# Substitutions in a minibinder against a bacterial acyltransferase

A lone tryptophan, set on a strand among isoleucines, glycines and alanines, marked the site on the target, a bacterial acyltransferase. An 80-residue minibinder faced it with two helices. All structures and binding effects here were computed, and would need experiments to confirm them.

Target sequence: MVHFTSTVSKTIIIGKNVARYFANSGGCYIQGINKVYIGDNTIFAPGVKIISANHSFNNYDEHDKEGVKPVIIGKDCWIGANSIILPQVELGNNVIVGAGSVVTKSFDSYSIIAGNPAKLIRKIH

Starting binder sequence: SRMRDILEGMMEATLVSMKELPNARQVYEEGLAMINAALDMMGPDSEEKREMVKKMMKEFKEMAKEVIKEKEAEAAEQNN

Backbone model:
Amino acid sequence: MVHFTSTVSKTIIIGKNVARYFANSGGCYIQGINKVYIGDNTIFAPGVKIISANHSFNNYDEHDKEGVKPVIIGKDCWIGANSIILPQVELGNNVIVGAGSVVTKSFDSYSIIAGNPAKLIRKIH
Amino acid sequence: SRMRDILEGMMEATLVSMKELPNARQVYEEGLAMINAALDMMGPDSEEKREMVKKMMKEFKEMAKEVIKEKEAEAAEQNN
């Protein structure tokens, strides 16, 4: 079940213990056109937006269904409220994303990131 | 401990977002909600861990208050 104020593509692939955050986190938008993977136990807060494809500008007649990388979010991540995850971003496991961050590039496991654009604050040990 | 590192990370990430984004009060409340959700999942299981969490939360809230104070003062000056 998805919170009634959220929009979530049916085609996303989620791990264990993630579904409850779809029900409890309102205002989310998760676009699965180019696939979105969310690993086990990842928490996401209200207002999180995950965008798997670029804006309408570049979507006509592209060969990209299988040539464009998905958005991948690993296991045990914490995605803060109103953060935006942009296309082709891969976050490893145990990544912490501060509220309101705009994640424009990939970050390795055990990273703490925040800001717009999101930057590495430090690693978790 | 792993719990300490995770909490510090969330607090640091929240403070960074508060400084960079226009509505620091909202960012603070959203960050605090995330921290509380993580605490519910991790559950400090000893008196030592519960005391550590109390101390960390107090320090975080004091730092957040200072950030909010500074940002609101800056906004008021820009509107003069």

Each variant was built on, and compared with, the best design so far. Substitutions refer to the binder and were carried forward only where stated.

## p.Arg2Phe and p.Gly9Trp

When p.Arg2Phe and p.Gly9Trp were made, the binder was predicted to bind far worse. In helix 1, Arg2 had grazed the target's C-terminus, and Gly9 lay near target Ile96, Ile112 and Arg122. The variant could not be placed reliably; an indole may not have fitted where glycine sat.

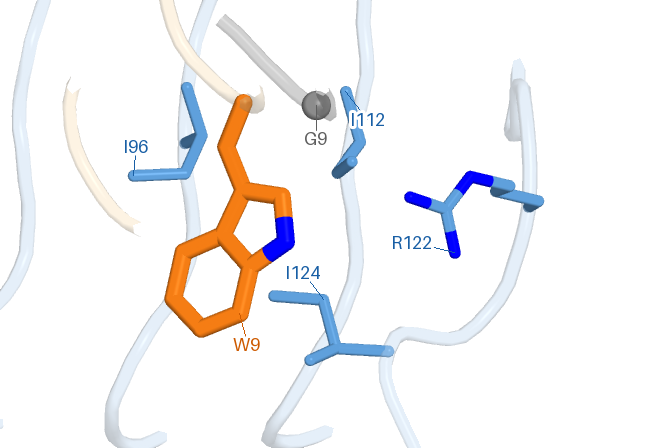
The p.Gly9Trp site with target Ile96, Ile112 and Arg122, showing the old residue in gray, the new in orange and the target's in blue. Only one of the repeated predictions is pictured each time, with dashes for its possible hydrogen bonds; a bond that most other predictions lack is treated as absent in the text.

## p.Glu12Gln and p.Glu30Gln

With p.Glu12Gln and p.Glu30Gln, the modelled binder appeared to bind less tightly. In helix 1, Gln12 touched target Ile121 but replaced a salt bridge to target Arg122 with a hydrogen bond. In helix 2, Gln30 stayed against target Ala81 but lost the hydrogen bond to Asn82. Either change could have been responsible.

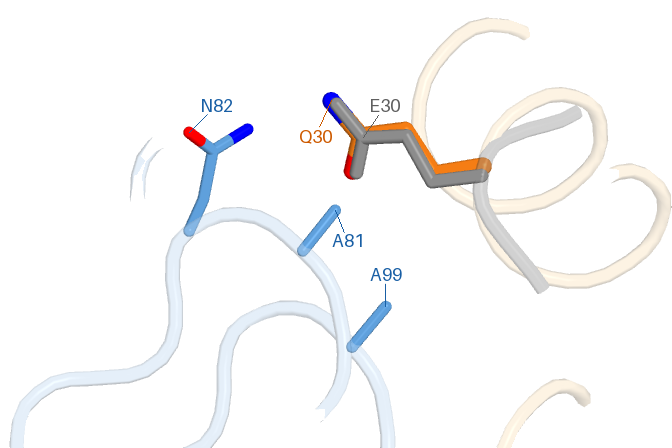
The p.Glu30Gln site with target Ala81, Asn82 and Ala99.

## p.Glu12Ala and p.Ser17Gln

Following p.Glu12Ala and p.Ser17Gln, the complex showed greatly impaired predicted binding, and its geometry was uncertain. Alanine could not keep the salt bridge to target Arg122. Glutamine was perhaps too long to replace Ser17 of helix 1, which had hydrogen-bonded to the backbone of target Ala99.

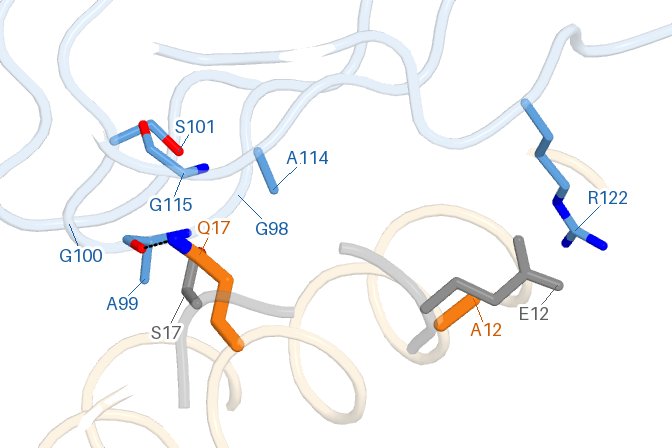
The p.Ser17Gln and p.Glu12Ala sites with target Ala99, Ser101 and Arg122.

## p.Gly9Glu and p.Glu12Lys

In the p.Gly9Glu and p.Glu12Lys variant, computed binding was sharply diminished. No dependable arrangement emerged, but lysine would have faced the like charge of target Arg122, while glutamate would have brought bulk and charge toward target Ile96 and Ile112.

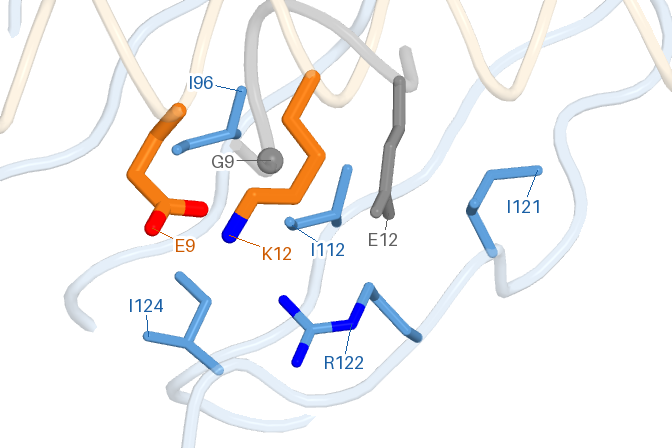
The p.Gly9Glu and p.Glu12Lys sites with target Ile96, Ile112 and Arg122.

## p.Gly9Tyr and p.Leu21Val

Once p.Gly9Tyr and p.Leu21Val were made, the binder was expected to bind much worse, and its position was unresolved. Tyrosine may have crowded the target's strands, and the shorter valine may have lost the contact between the binder's loop residue Leu21 and target Gly100.

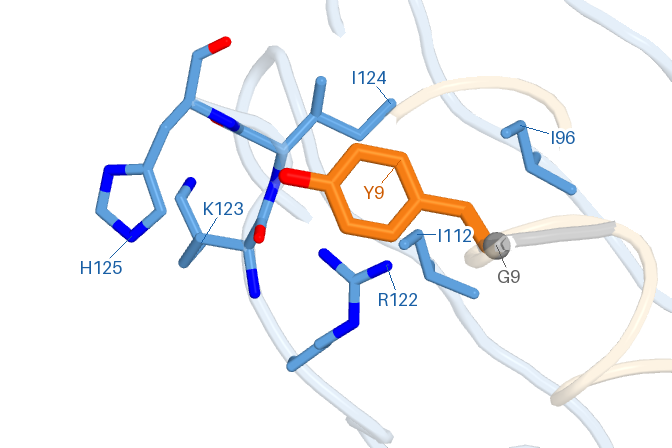
The p.Gly9Tyr substitution, overlaid on the earlier pose, with target Ile96, Ile112 and Arg122.

## p.Glu30Phe

With p.Glu30Phe alone, the modelled binder appeared to bind far less tightly. Glu30 had rested against target Ala81 and hydrogen-bonded to Asn82. No trustworthy placement was found for the variant, and a large, rigid ring plausibly suited this partly polar spot poorly.

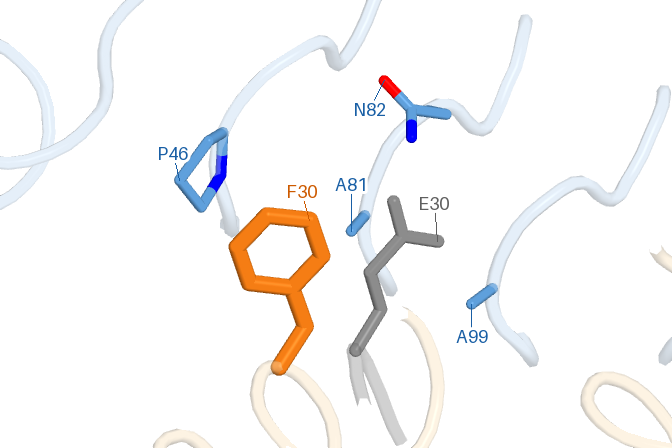
The p.Glu30Phe site with target Pro46, Ala81 and Asn82.

## p.Asp5Glu and p.Ala13Glu

Following p.Asp5Glu and p.Ala13Glu, predicted binding was severely impaired, leaving no clear binding mode. In helix 1, Asp5 had skimmed the target's C-terminal stretch, while Ala13 lightly met target Ile96, Ile112 and Ala114. Burying a carboxylate among these nonpolar residues was probably costly.

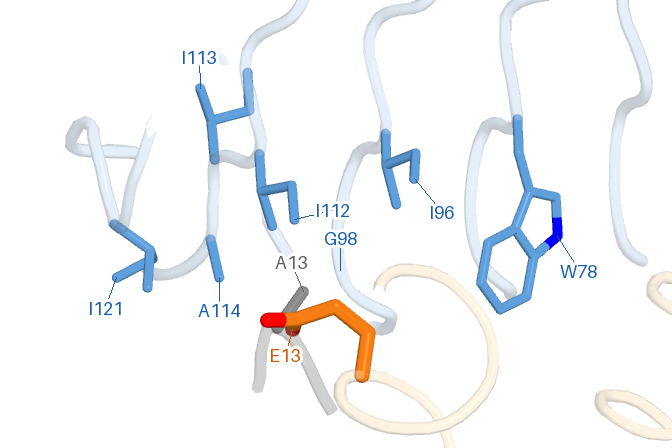
The p.Ala13Glu site with target Trp78, Ile96, Ile112 and Ala114.

## p.Gly9Phe and p.Ser17Tyr

For the p.Gly9Phe and p.Ser17Tyr variant, computed binding was greatly diminished. Its contacts could not be established. Aromatic rings in place of small residues may have held helix 1 off the target and broken the hydrogen bond to target Ala99.

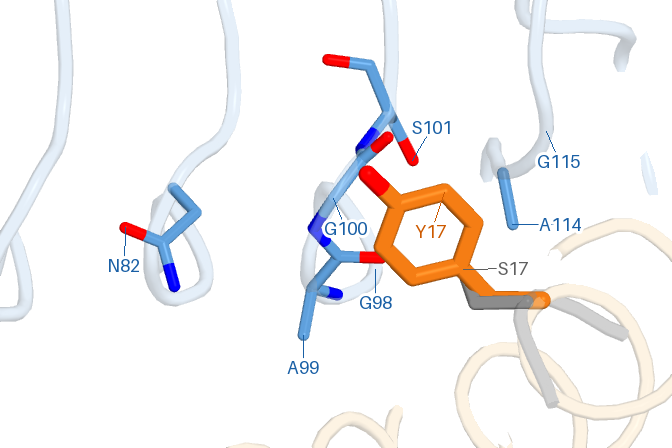
The p.Ser17Tyr substitution, overlaid on the earlier pose, with target Ala99, Ser101 and Gly115.

## p.Glu12Arg and p.Met41Val

When p.Glu12Arg and p.Met41Val were introduced, the binder was predicted to bind far worse, with no reliable orientation. Arginine likely repelled target Arg122, the former partner of Glu12. Valine, short and less suited to helices, may not have reached target Ile43 as Met41 had from helix 2.

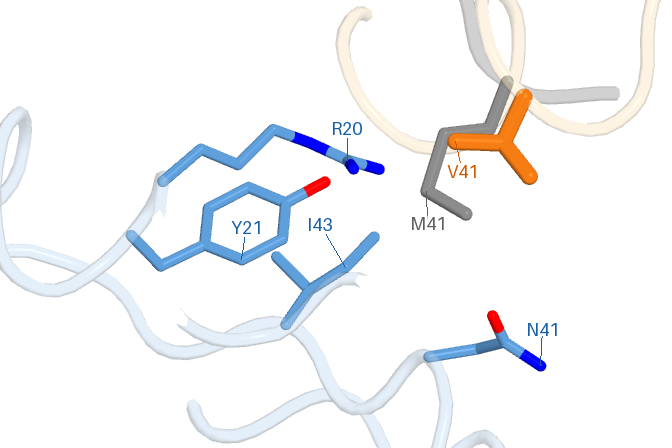
The p.Met41Val site with target Tyr21, Asn41 and Ile43.

## p.Gly9Ser and p.Met41Gln

With p.Gly9Ser and p.Met41Gln, the modelled binder appeared to bind much less tightly, and its placement was doubtful. Even serine may have been too large at binder position 9, or glutamine a poor substitute for methionine against target Ile43. The earlier contacts did not readily explain so large an effect.

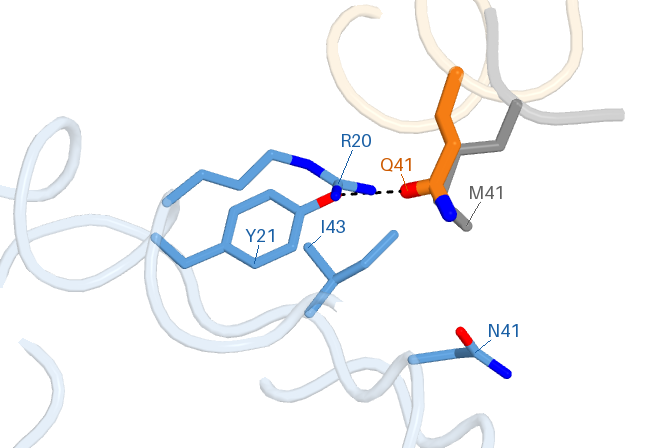
The p.Met41Gln site with target Tyr21, Asn41 and Ile43.

## p.Asp5Ile and p.Ala13Glu

Following p.Asp5Ile and p.Ala13Glu, the complex showed heavily impaired predicted binding and no settled geometry. Glu13 had now fared badly alongside two different substitutions of Asp5, suggesting, without proof, that it was unsuited to the target's nonpolar strands.

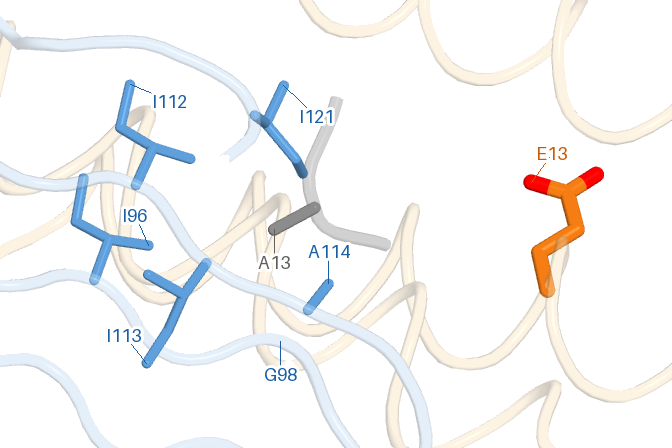
The p.Ala13Glu substitution, overlaid on the earlier pose, with target Ile96, Ile112 and Ala114.

## p.Met34Leu and p.Met41Arg

In the p.Met34Leu and p.Met41Arg variant, computed binding was enhanced. In helix 2, Leu34 kept methionine's contact with target Trp78, though not with Gly80. Arg41 still lay against target Ile43, and added contact with target Asn41 and hydrogen bonds to its backbone and to target Tyr21. Arginine's long stem and polar tip seemed to suit this mixed surface, although neither substitution was tested alone. Both were carried forward.

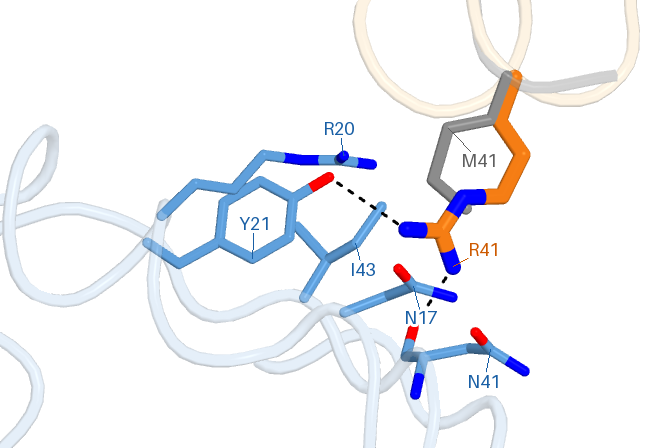
The p.Met41Arg site with target Tyr21, Asn41 and Ile43.

## p.Ser17Asn

When p.Ser17Asn was made, the binder was predicted to bind better. Asn17 kept serine's hydrogen bond to the backbone of target Ala99, added others to target Ser101 and the Gly115 backbone, and nestled against Ala114. Its compact amide, both donor and acceptor, apparently outweighed the loss of a hydrogen bond between binder Glu20 and the backbone of target Asn116. The substitution joined the best design so far.

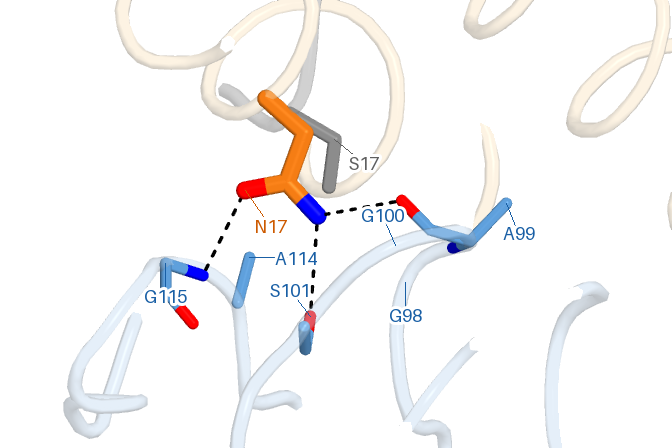
The p.Ser17Asn site with target Ala99, Ser101, Ala114 and Gly115.

## p.Asp5Trp and p.Leu21Trp

With p.Asp5Trp and p.Leu21Trp, the modelled binder appeared to bind far less tightly. In the best design so far, the Asp5 backbone hydrogen-bonded to target Arg122; Trp5 leaned on target Ile124 instead. Trp21 met target Gly100, as leucine had. These modest changes did not fully explain the drop.

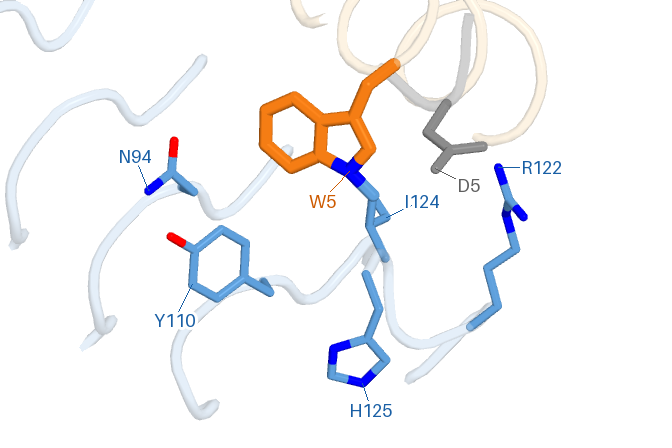
The p.Asp5Trp site with target Tyr110, Arg122 and Ile124.

## p.Ala13Ile and p.Glu30Gln

Following p.Ala13Ile and p.Glu30Gln, predicted binding was severely impaired, and the binder could not be positioned with confidence. Gln30 had earlier lost the bond to target Asn82 in a variant that suffered less. Suspicion therefore fell on Ile13, which was nonpolar but perhaps too bulky beside target Gly98 and Ala114.

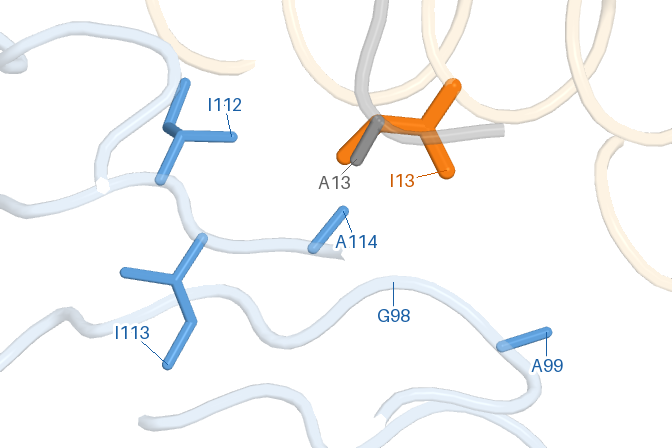
The p.Ala13Ile site with target Gly98, Ile112 and Ala114.

## p.Glu30Gly and p.Ala37Met

For the p.Glu30Gly and p.Ala37Met variant, computed binding was enhanced. In helix 2, Ala37 had only brushed target Trp78, whereas Met37 reached target Tyr21, Ile43 and Ala45. Gly30 gave up the hydrogen bond to target Asn82 and scarcely met Ala81. Elsewhere, binder Arg2 gained a hydrogen bond to target Asn94, and binder Glu8 lost its salt bridge to target Arg122. New hydrophobic packing plausibly outweighed the losses, though the substitutions were not separated. Both were kept.

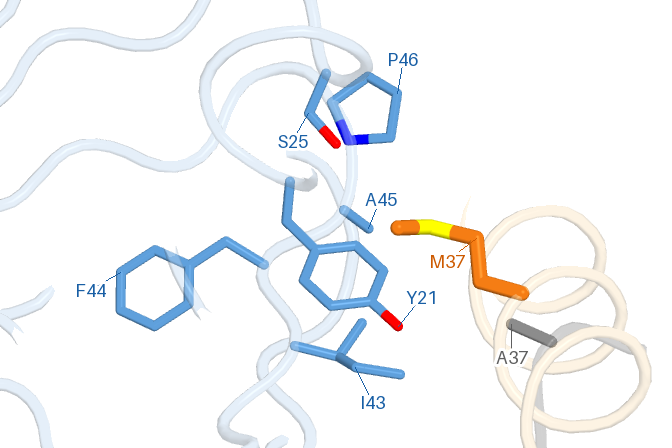
The p.Ala37Met site with target Tyr21, Ile43 and Ala45.

## The resulting design and the target's preferences

The best design overall combined p.Ser17Asn, p.Glu30Gly, p.Met34Leu, p.Ala37Met and p.Met41Arg. It was predicted to bind far better than the starting binder, through a confidently modelled interface.

Final binder sequence: SRMRDILEGMMEATLVNMKELPNARQVYEGGLALINMALDRMGPDSEEKREMVKKMMKEFKEMAKEVIKEKEAEAAEQNN

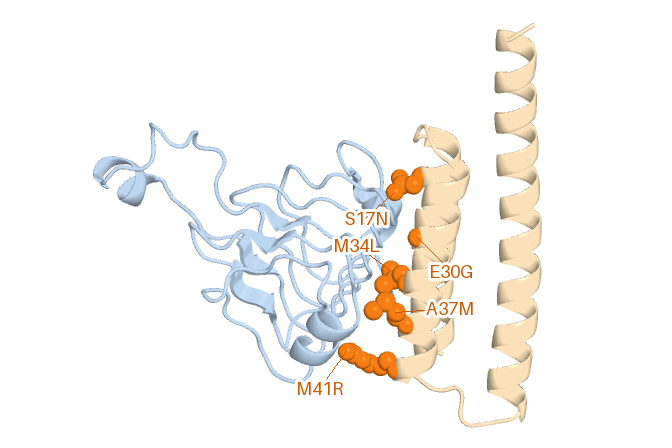
The whole final complex, with the target pale blue, the binder pale orange and side chains differing from the start as orange spheres.

The predictions favored nonpolar cover for target Trp78, supplied by binder Ile6, Met10, Leu34 and Ala38, with Val16 against target Ala114 and Ile121. They favored designs with a flexible hydrophobic residue at binder position 37 and a long hydrogen-bond donor at 41, both reaching target Tyr21 and Ile43. An acid at binder position 12 appeared to suit target Arg122, and a short amide at 17, bonding to the target's loops, gave the only gain traced to a single substitution.

The predictions disfavored phenylalanine at binder position 30, although the hydrogen bond there was dispensable. On the evidence of paired substitutions only, they also argued against enlarging Gly9 or Ala13, removing or reversing the charge of Glu12, placing glutamine or tyrosine at 17, and putting tryptophans at 5 and 21.